Target, an MmcQ/YjbR family DNA-binding protein from Brevundimonas: MTRDEVRALLLSLPGVEDGVSYGEPSFKVAGKFFTWLRPKLDDSIVVHLDNLDERELLIEMDPATFHFTDHYRDHPIVLARIAAVDPVWLKAALERRWRKVAPKRLVKDYDAA

Starting antibody Fv, with heavy (HC) and light (LC) chains each numbered sequentially: VH: QVQLQESGPGLVKPSETLSLTCTVSGFSISGAFIHWVRQAPGKGLEWLGVISGSGLTGYNTPFTSRLTISVDTSKNQFSLKLSSVTAADTAVYYCARGRDRSLDHWGQGTLVTVSS VL: EIVLTQSPDFQSVTPKEKVTITCRASQSVSNYLHWYQQKPDQSPKLLIKHISTLESGIPSRFSGSGSGTDFTLTINSLEAEDAATYYCQQRYKGPGTFGQGTKLEIK

A model of the two together, with the target as the first chain:
């Protein structure tokens, strides 16, 4: 994917708004932190997972796409390299995070569409 | 001492489901990865899929509709099921432990023949 | 999909000779390139991980080298028990793939 495609995917989720934190693109939903991109570092998107086992499996299968830094070692988070990540996988992973962060009304309206 | 051992029926009829188990010992399956690899007679190695000790799976693309890999942690057993088999599925099937991105220990393999 | 092409497919060799087997990847695999030995009627055995690191218990006559797309397995004084098929494997992208194999036979 390109950076613009990832940004478009993020903004397609209801209530997601872009911004900047420490010079990097960041995203919130209804004022709550959602995720961020790391174009100036490792050109990756931060992807929240259900557990550390999921991260370890993704890296076991596809280390070209998935990695993490020491900062994220004990958090259920994987970094996905934007140039290598599959759009279908990324959309599903971001939607799973979005359902946890977004207000229940937005989720209900989304499921009804 | 790390050990892996495959078991299952050696003969399966076309269109039926191939079913195998891999029994492991000598390491904790928590945090471990078990891979399944097959080898058709006289041919090379083909990767099928992987499972974590917690039951998370990943499959090789051609097999995603036919392959199921599972774990029973109480028995230290991993299972493989391949549905709708044909003669092209005749192979020696291996389970192997994934570590440091390599497959460091392999079972002895079990031959499965698909024949009417 | 990353394709690994080994060379040669088959080689007849004499004990104590130096033997070289190559593996070429269709795109970079970083350092996620491994070598396995499979003796007749046996399961594969890990020889070398991450291009050049010998697995525990593997004789020092085995060595690996290369980078990016071009990799080499070397046997620096072939012994009769080294008659086997050798496979390279990449684990960098997707499910991981094996080369087609290189069979060594003793003359």
């Amino acid at each position: 994917m390109t950076r613009d495609e990832v940004r478009a995917l993020l903004l397609s989720l209801p209530g997601v708004e872009d911004g900047v934190s420490y010079g990097e693109p960041s995203f919130k939903v209804a004022g709550k932190f959602f995720t961020w991109l790391r174009p100036k570092l490792d050109d990756s998107i931060v992807v929240h997972l259900d557990n550390l086992d999921e991260r370890e499996l993704l890296i076991e299968m596809d280390p070209a796409t998935f990695h993490f830094t020491d900062h994220y070692r004990d958090h259920p988070i994987v970094l996905a390299r934007i140039a290598a990540v599959d759009p279908v996988w990324l959309k599903a992973a971001l939607e799973r995070r979005w359902r946890k962060v977004a207000p229940k009304r937005l989720v209900k309206d989304y499921d009804a569409a | 001492q790390v050990q892996l051992q495959e078991s299952g029926p050696g003969l399966v009829k076309p269109s039926e489901t191939l079913s195998l188990t891999c029994t492991v010992s000598g390491f904790s399956i928590s945090g471990a990865f078990i891979h399944w690899v097959r080898q058709a007679p006289g041919k090379g190695l083909e990767w099928l899929g992987v499972i974590s000790g917690s039951g998370l799976t990943g499959y090789n693309t051609p097999f995603t509709s036919r392959l199921t890999i599972s774990v029973d942690t109480s028995k230290n057993q991993f299972s493989l099921k391949l549905s709708s088999v044909t003669a092209a599925d005749t192979a020696v099937y291996y389970c192997a432990r994934g570590r440091d991105r390599s497959l460091d220990h392999w079972g002895q393999g079990t031959l499965v023949t698909v024949s009417s | 999909e990353i394709v690994l092409t080994q060379s040669p497919d088959f080689q007849s060799v004499t004990p104590k000779e130096k033997v070289t087997i190559t593996c070429r990847a269709s795109q970079s695999v970083s350092n996620y390139l491994h070598w396995y030995q499979q003796k007749p009627d046996q399961s594969p055995k890990l020889l070398i991980k991450h291009i050049s690191t010998l697995e525990s218990g593997i004789p020092s006559r085995f060595s690996g080298s290369g980078s990016g797309t071009d990799f080499t397995l070397t046997i620096n004084s072939l012994e009769a028990e080294d008659a086997a098929t050798y496979y390279c494997q990449q684990r960098y992208k997707g499910p991981g793939t094996f080369g087609q194999g290189t069979k060594l036979e003793i003359k």

However plausible they look, the structures and binding effects described here are computed predictions, not measurements.

## LC position 91

Is complex formation with the target favoured or disfavoured by R to Y at LC position 91? Strongly disfavoured, the prediction says. In the starting design, our first parent, this CDR-L3 arginine forms a salt bridge with target E60 and hydrogen-bonds to its backbone. Tyrosine has no positive charge, which may explain the loss, though the candidate's placement is too uncertain for us to read its contacts.

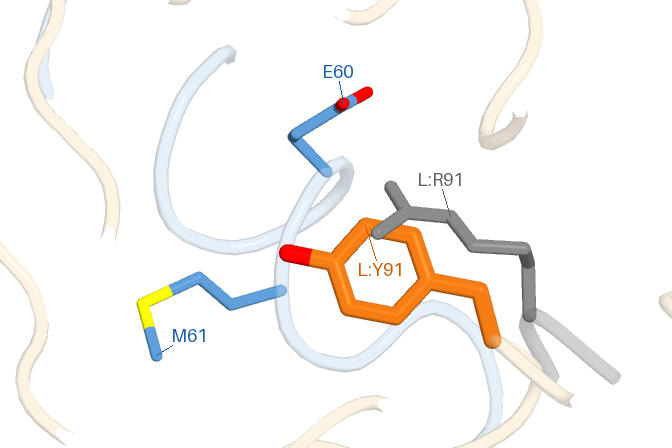
R to Y at LC position 91 near target E60 and M61, with the old side chain gray, the new one orange and target residues blue. In every panel, a dashed line is a polar contact in that particular model; the text goes by what most predictions agree on, which may be fewer bonds.

## LC position 92

What is your opinion: does Y to G at LC position 92 push affinity up or down? Down, as modelled. The backbone hydrogen bond to target A64 survives, but both this position and neighbouring LC K93 stop packing against that alanine. The tyrosine side chain seems to add something the backbone alone cannot supply.

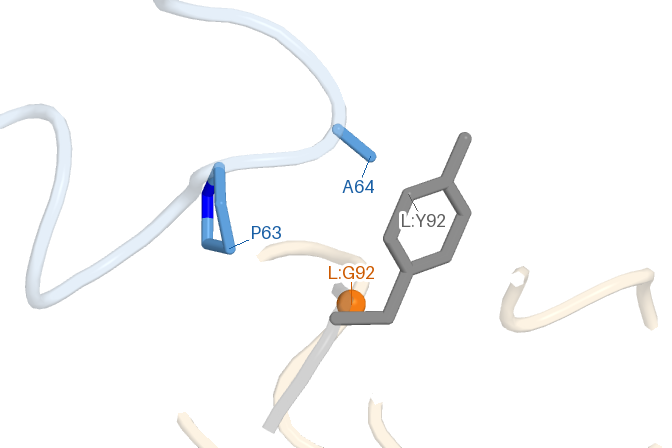
Y to G at LC position 92, beside target P63 and A64.

## LC position 32

If we adopt Y to H at LC position 32, is it worth keeping? Not especially; predicted binding barely changes, and the parent stays. Either ring rests against target P63, so histidine appears to do the same job as tyrosine in CDR-L1.

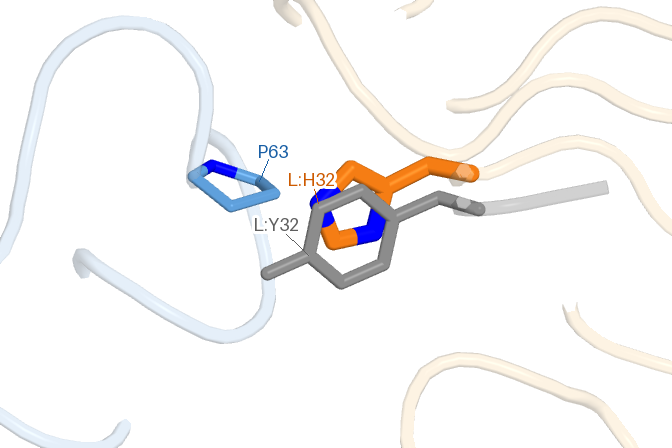
Y to H at LC position 32, beside target P63.

## HC position 98

How does a candidate with G to S at HC position 98 compare with the parent? It is predicted to outperform it. The CDR-H3 glycine only grazes target E60, whereas serine hydrogen-bonds to it. HC R101 loses its salt bridge to the same glutamate, but the new bond apparently outweighs that cost. This candidate becomes the parent.

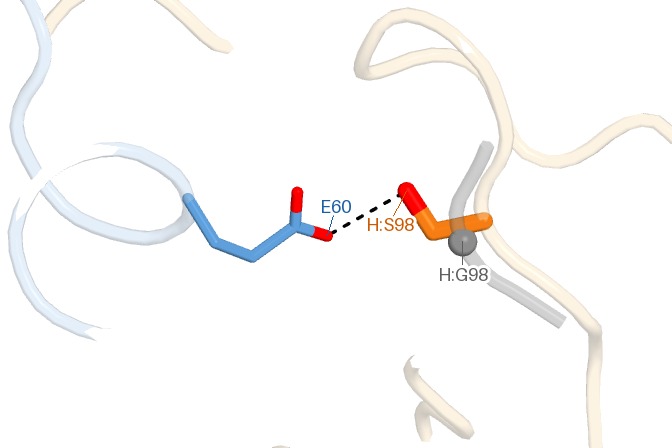
G to S at HC position 98, with target E60.

## LC position 94

Relative to this new parent, should G to L at LC position 94 raise or lower binding? Lower it, by prediction. Glycine makes a backbone hydrogen bond with target M61. Leucine bonds to the backbone of target E60 instead and presses against both residues, and the binder shifts.

New contacts appear elsewhere, such as LC K93 against target P63. However, HC H35 loses its hydrogen bond to target E60, HC F33 leaves that glutamate, and HC V50 leaves target M61. Making room for leucine probably costs more than it returns.

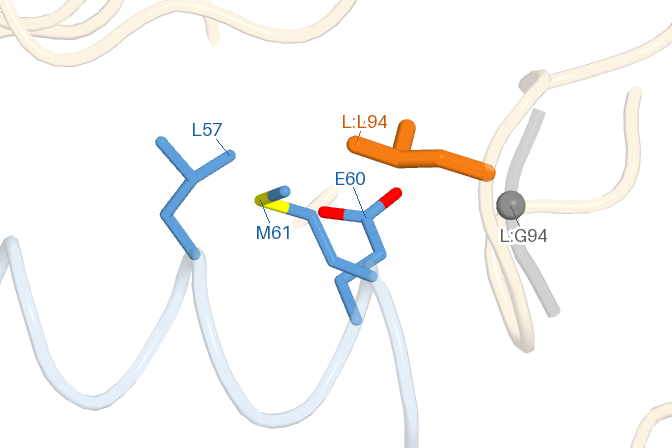
G to L at LC position 94 near target L57, E60 and M61, with the parent overlaid on the new pose.

## HC position 33

Suppose we introduce F to M at HC position 33. What happens to binding? It is expected to weaken sharply. The CDR-H1 phenylalanine lies against E56, L57 and E60 on the target helix. So does methionine, so the contacts do not explain the drop. Perhaps a flat, rigid ring fits this surface better than a flexible chain.

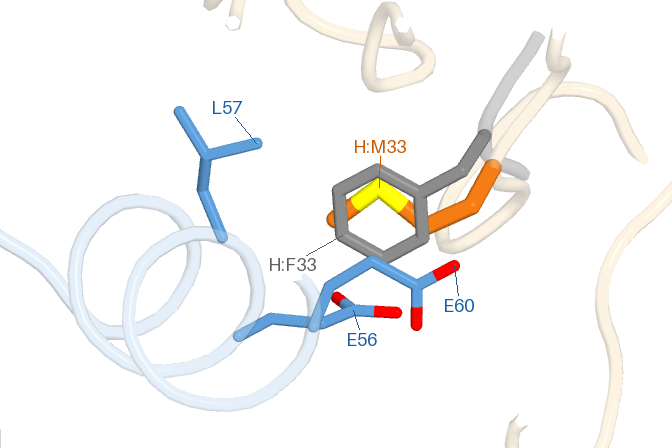
F to M at HC position 33, with target E56, L57 and E60.

## Isoleucine at HC position 33

Does F to I at HC position 33 favour or disfavour the complex? It disfavours it in the prediction. Isoleucine keeps target L57 but trades E56 and E60 for D53 and E54, and the binder sits differently. A shorter, branched side chain seems unable to stand in for the ring, hydrophobic though both are.

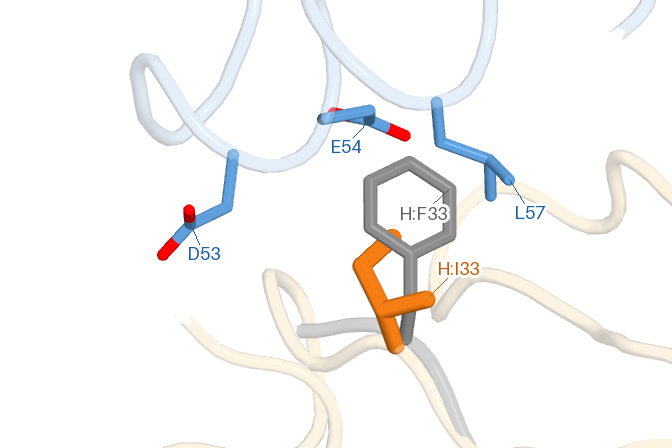
F to I at HC position 33 near target D53, E54 and L57, with the parent overlaid on the new pose.

## Tryptophan at LC position 91

Which way would you say R to W at LC position 91 moves affinity? Far down, as computed. Tryptophan preserves the hydrogen bond to the backbone of target E60 but cannot form the salt bridge. Together with the tyrosine result, this suggests that arginine's charge is what matters.

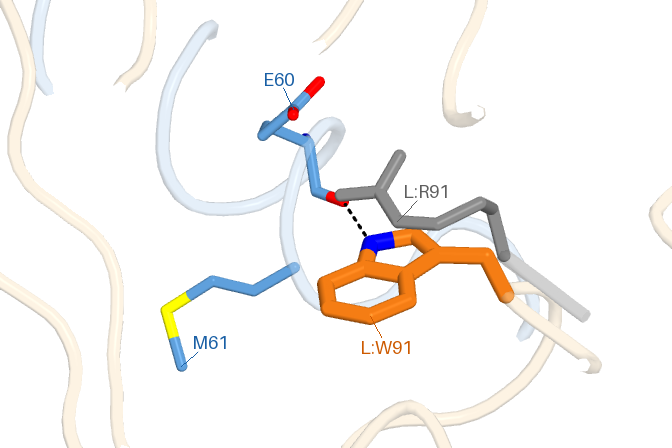
R to W at LC position 91, with target E60 and M61.

## HC position 50

Would V to T at HC position 50 be a substitution to keep? No, predicted binding declines. The two side chains have similar shapes, and from this CDR-H2 position both contact target M61. The likely difference is chemical: threonine replaces a methyl with a hydroxyl, a poorer partner for nonpolar methionine.

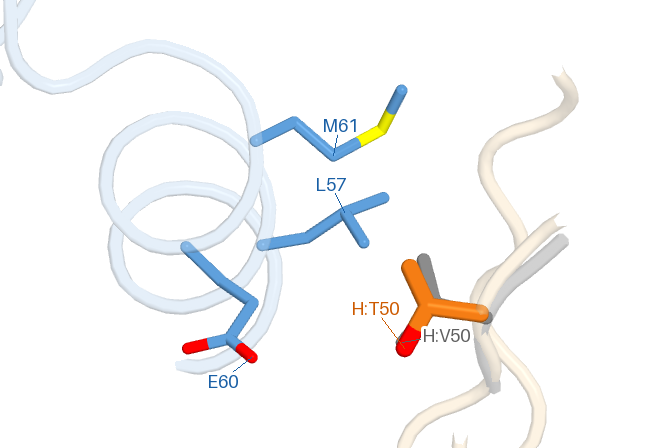
V to T at HC position 50, with target L57, E60 and M61.

## Histidine at HC position 98

How would you rate S to H at HC position 98 against the parent? It is predicted to fall far short. Serine's hydrogen bond to target E60 disappears, the binder takes up another pose, and histidine merely brushes target L57. The site probably has room for a small hydroxyl but not for a ring.

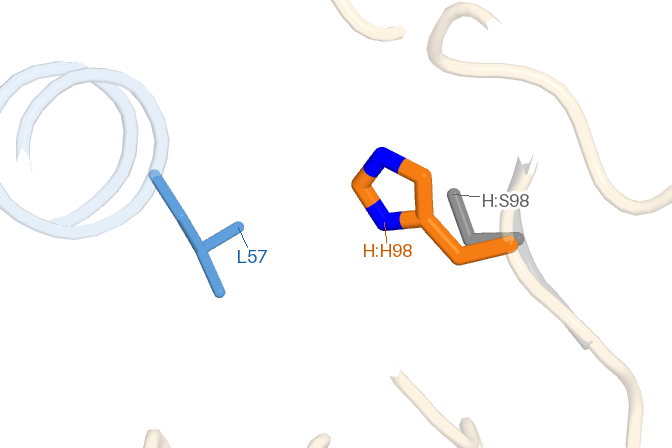
S to H at HC position 98 near target L57, with the parent overlaid on the new pose.

## HC position 101

Do you expect R to L at HC position 101 to raise or lower binding? Raise it, according to the prediction. Without its earlier salt bridge, this CDR-H3 arginine only skims target I59, E60 and P63. Leucine settles against E60 and P63, where it plausibly suits the proline ring and the carbon stem of the glutamate. We carry it forward with HC S98.

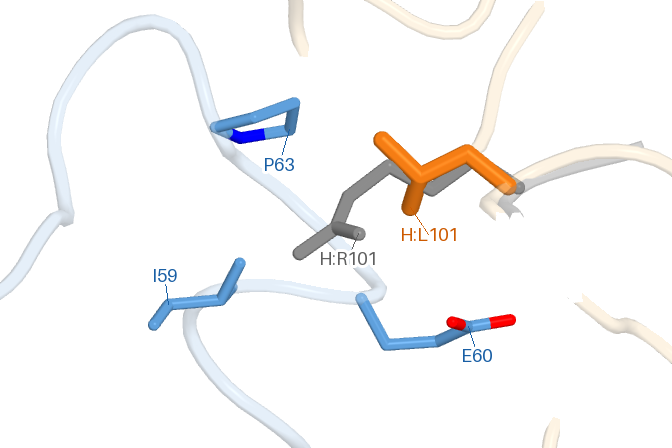
R to L at HC position 101, with target I59, E60 and P63.

## Serine at LC position 94

Imagine G to S at LC position 94. What becomes of binding? It is predicted to improve. Serine keeps the backbone hydrogen bond with target M61, adds one from its backbone to target D62, and nestles against that aspartate. Unlike leucine, it seems small enough to add contact without displacing the binder. This candidate is now the parent.

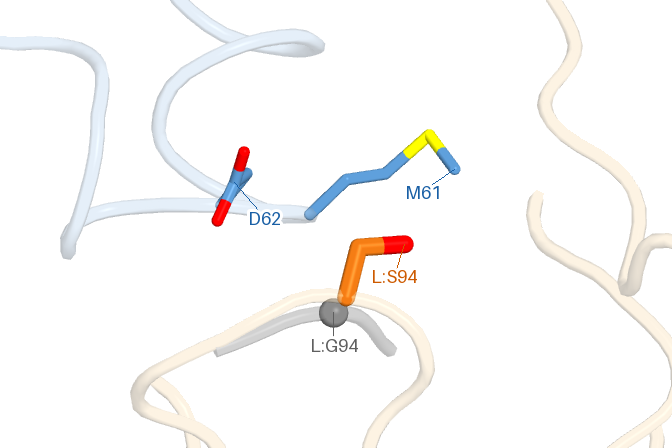
G to S at LC position 94, with target M61 and D62.

## Returning to HC position 33

In this parent, is complex formation favoured or disfavoured by F to M at HC position 33? Disfavoured, as modelled. Methionine again meets target E56, L57 and E60 as phenylalanine does, but LC S94 loses its hydrogen bond and packing with target D62. The ring may therefore help seat both chains.

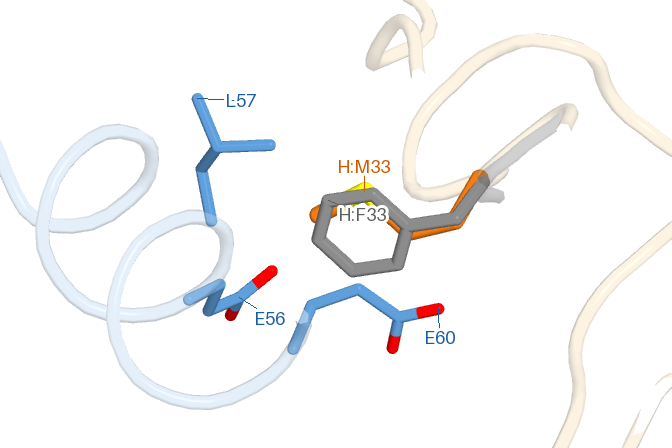
F to M at HC position 33, beside target E56, L57 and E60.

## Returning to LC position 91

And does R to Y at LC position 91 now send affinity up or down? Steeply down, in the prediction. The salt bridge and hydrogen bond to target E60 vanish, and tyrosine scarcely reaches target P63. LC S94 also loses its hydrogen bond to target D62. The gains elsewhere apparently cannot replace the charge pair.

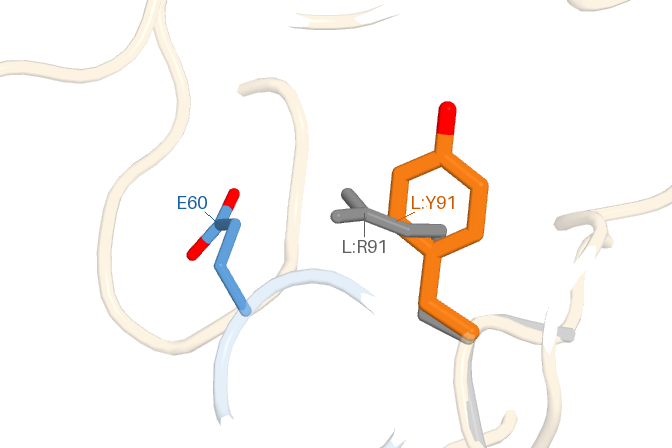
R to Y at LC position 91, with target E60.

## HC position 58

Is G to I at HC position 58 worth adopting? No, computed binding declines. The CDR-H2 glycine hardly meets target L57 and M61, while isoleucine packs against both, and HC W47 gains contact with M61 too. Yet HC H35 stops packing against target E60, and LC S94 loses its hydrogen bond to target D62. The added bulk probably disturbs more valuable interactions than it creates.

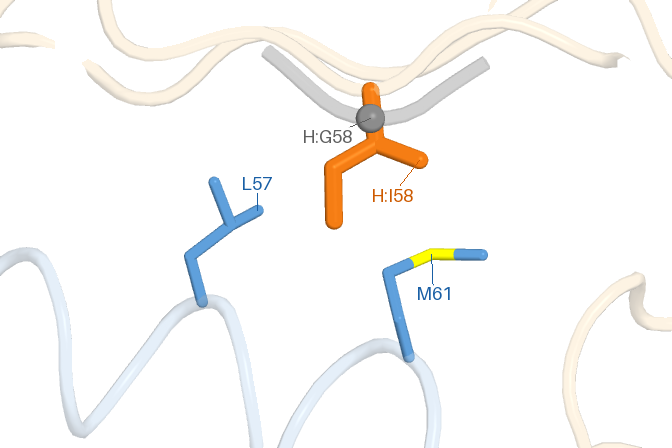
G to I at HC position 58, with target L57 and M61.

## HC position 57

How does T to Y at HC position 57 measure up to the parent? It is predicted to roughly match it, so threonine stays. Both residues make only glancing contact with target L57, which suggests that the larger ring finds little to engage here.

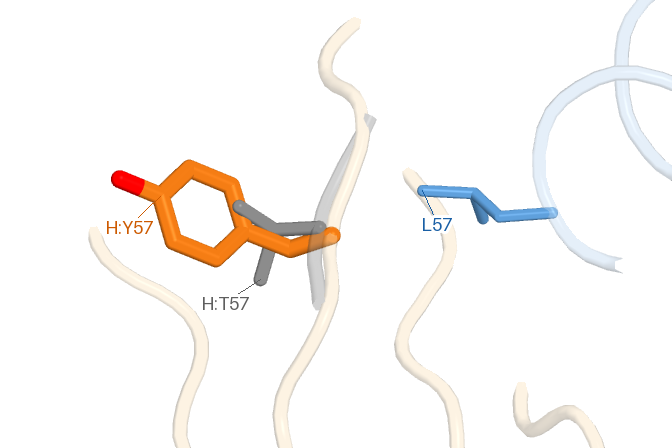
T to Y at HC position 57, with target L57.

## HC position 54

Would S to T at HC position 54 raise or lower binding? Neither; predicted binding is about the same, and serine stays. Both residues hydrogen-bond from CDR-H2 to target D53. Threonine also leans against that aspartate, but its extra methyl seems to add little.

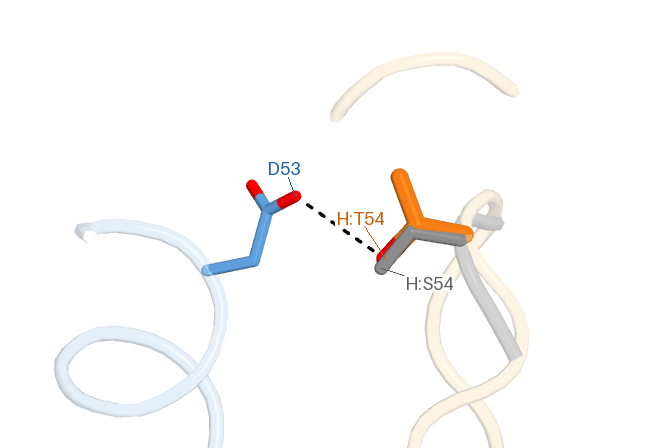
S to T at HC position 54, with target D53.

## What the target wants

The best design overall: VH: QVQLQESGPGLVKPSETLSLTCTVSGFSISGAFIHWVRQAPGKGLEWLGVISGSGLTGYNTPFTSRLTISVDTSKNQFSLKLSSVTAADTAVYYCARSRDLSLDHWGQGTLVTVSS VL: EIVLTQSPDFQSVTPKEKVTITCRASQSVSNYLHWYQQKPDQSPKLLIKHISTLESGIPSRFSGSGSGTDFTLTINSLEAEDAATYYCQQRYKSPGTFGQGTKLEIK

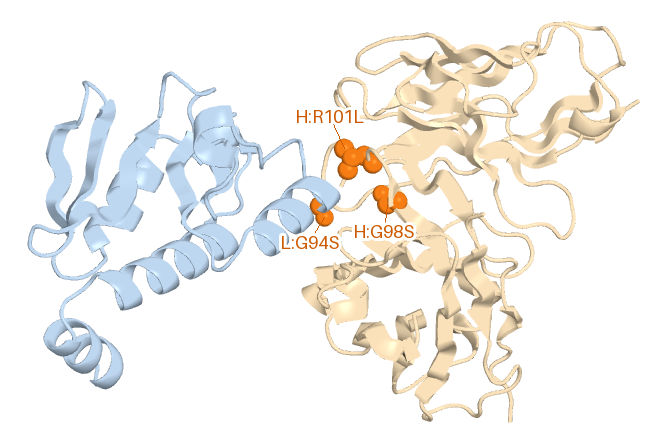
The whole final complex, with the target pale blue, the binder pale orange and the side chains changed from the start as orange spheres.

This design carries G to S at HC position 98, R to L at HC position 101 and G to S at LC position 94. It is predicted to bind far better than the start, with a confidently modelled interface.

The predictions favour a binder organised around target E60, with a positive arginine at LC position 91 and hydrogen bonds from HC H35 and the small HC S98. Along the target helix, they favour an aromatic ring at HC position 33 and nonpolar valine at HC position 50, against target L57 and M61. At the adjoining loop, they favour HC L101 against target P63, the compact LC S94 against target D62, and LC Y92 against target P63 and A64. Similar side chains are tolerated at LC position 32 and HC position 54, and even a ring at HC position 57.

The predictions disfavour replacing LC R91 with a neutral aromatic, removing the rings of HC F33 or LC Y92, and making HC position 50 polar. They also disfavour bulk at HC positions 58 and 98 and LC position 94, where larger side chains come at the expense of existing contacts with target E60.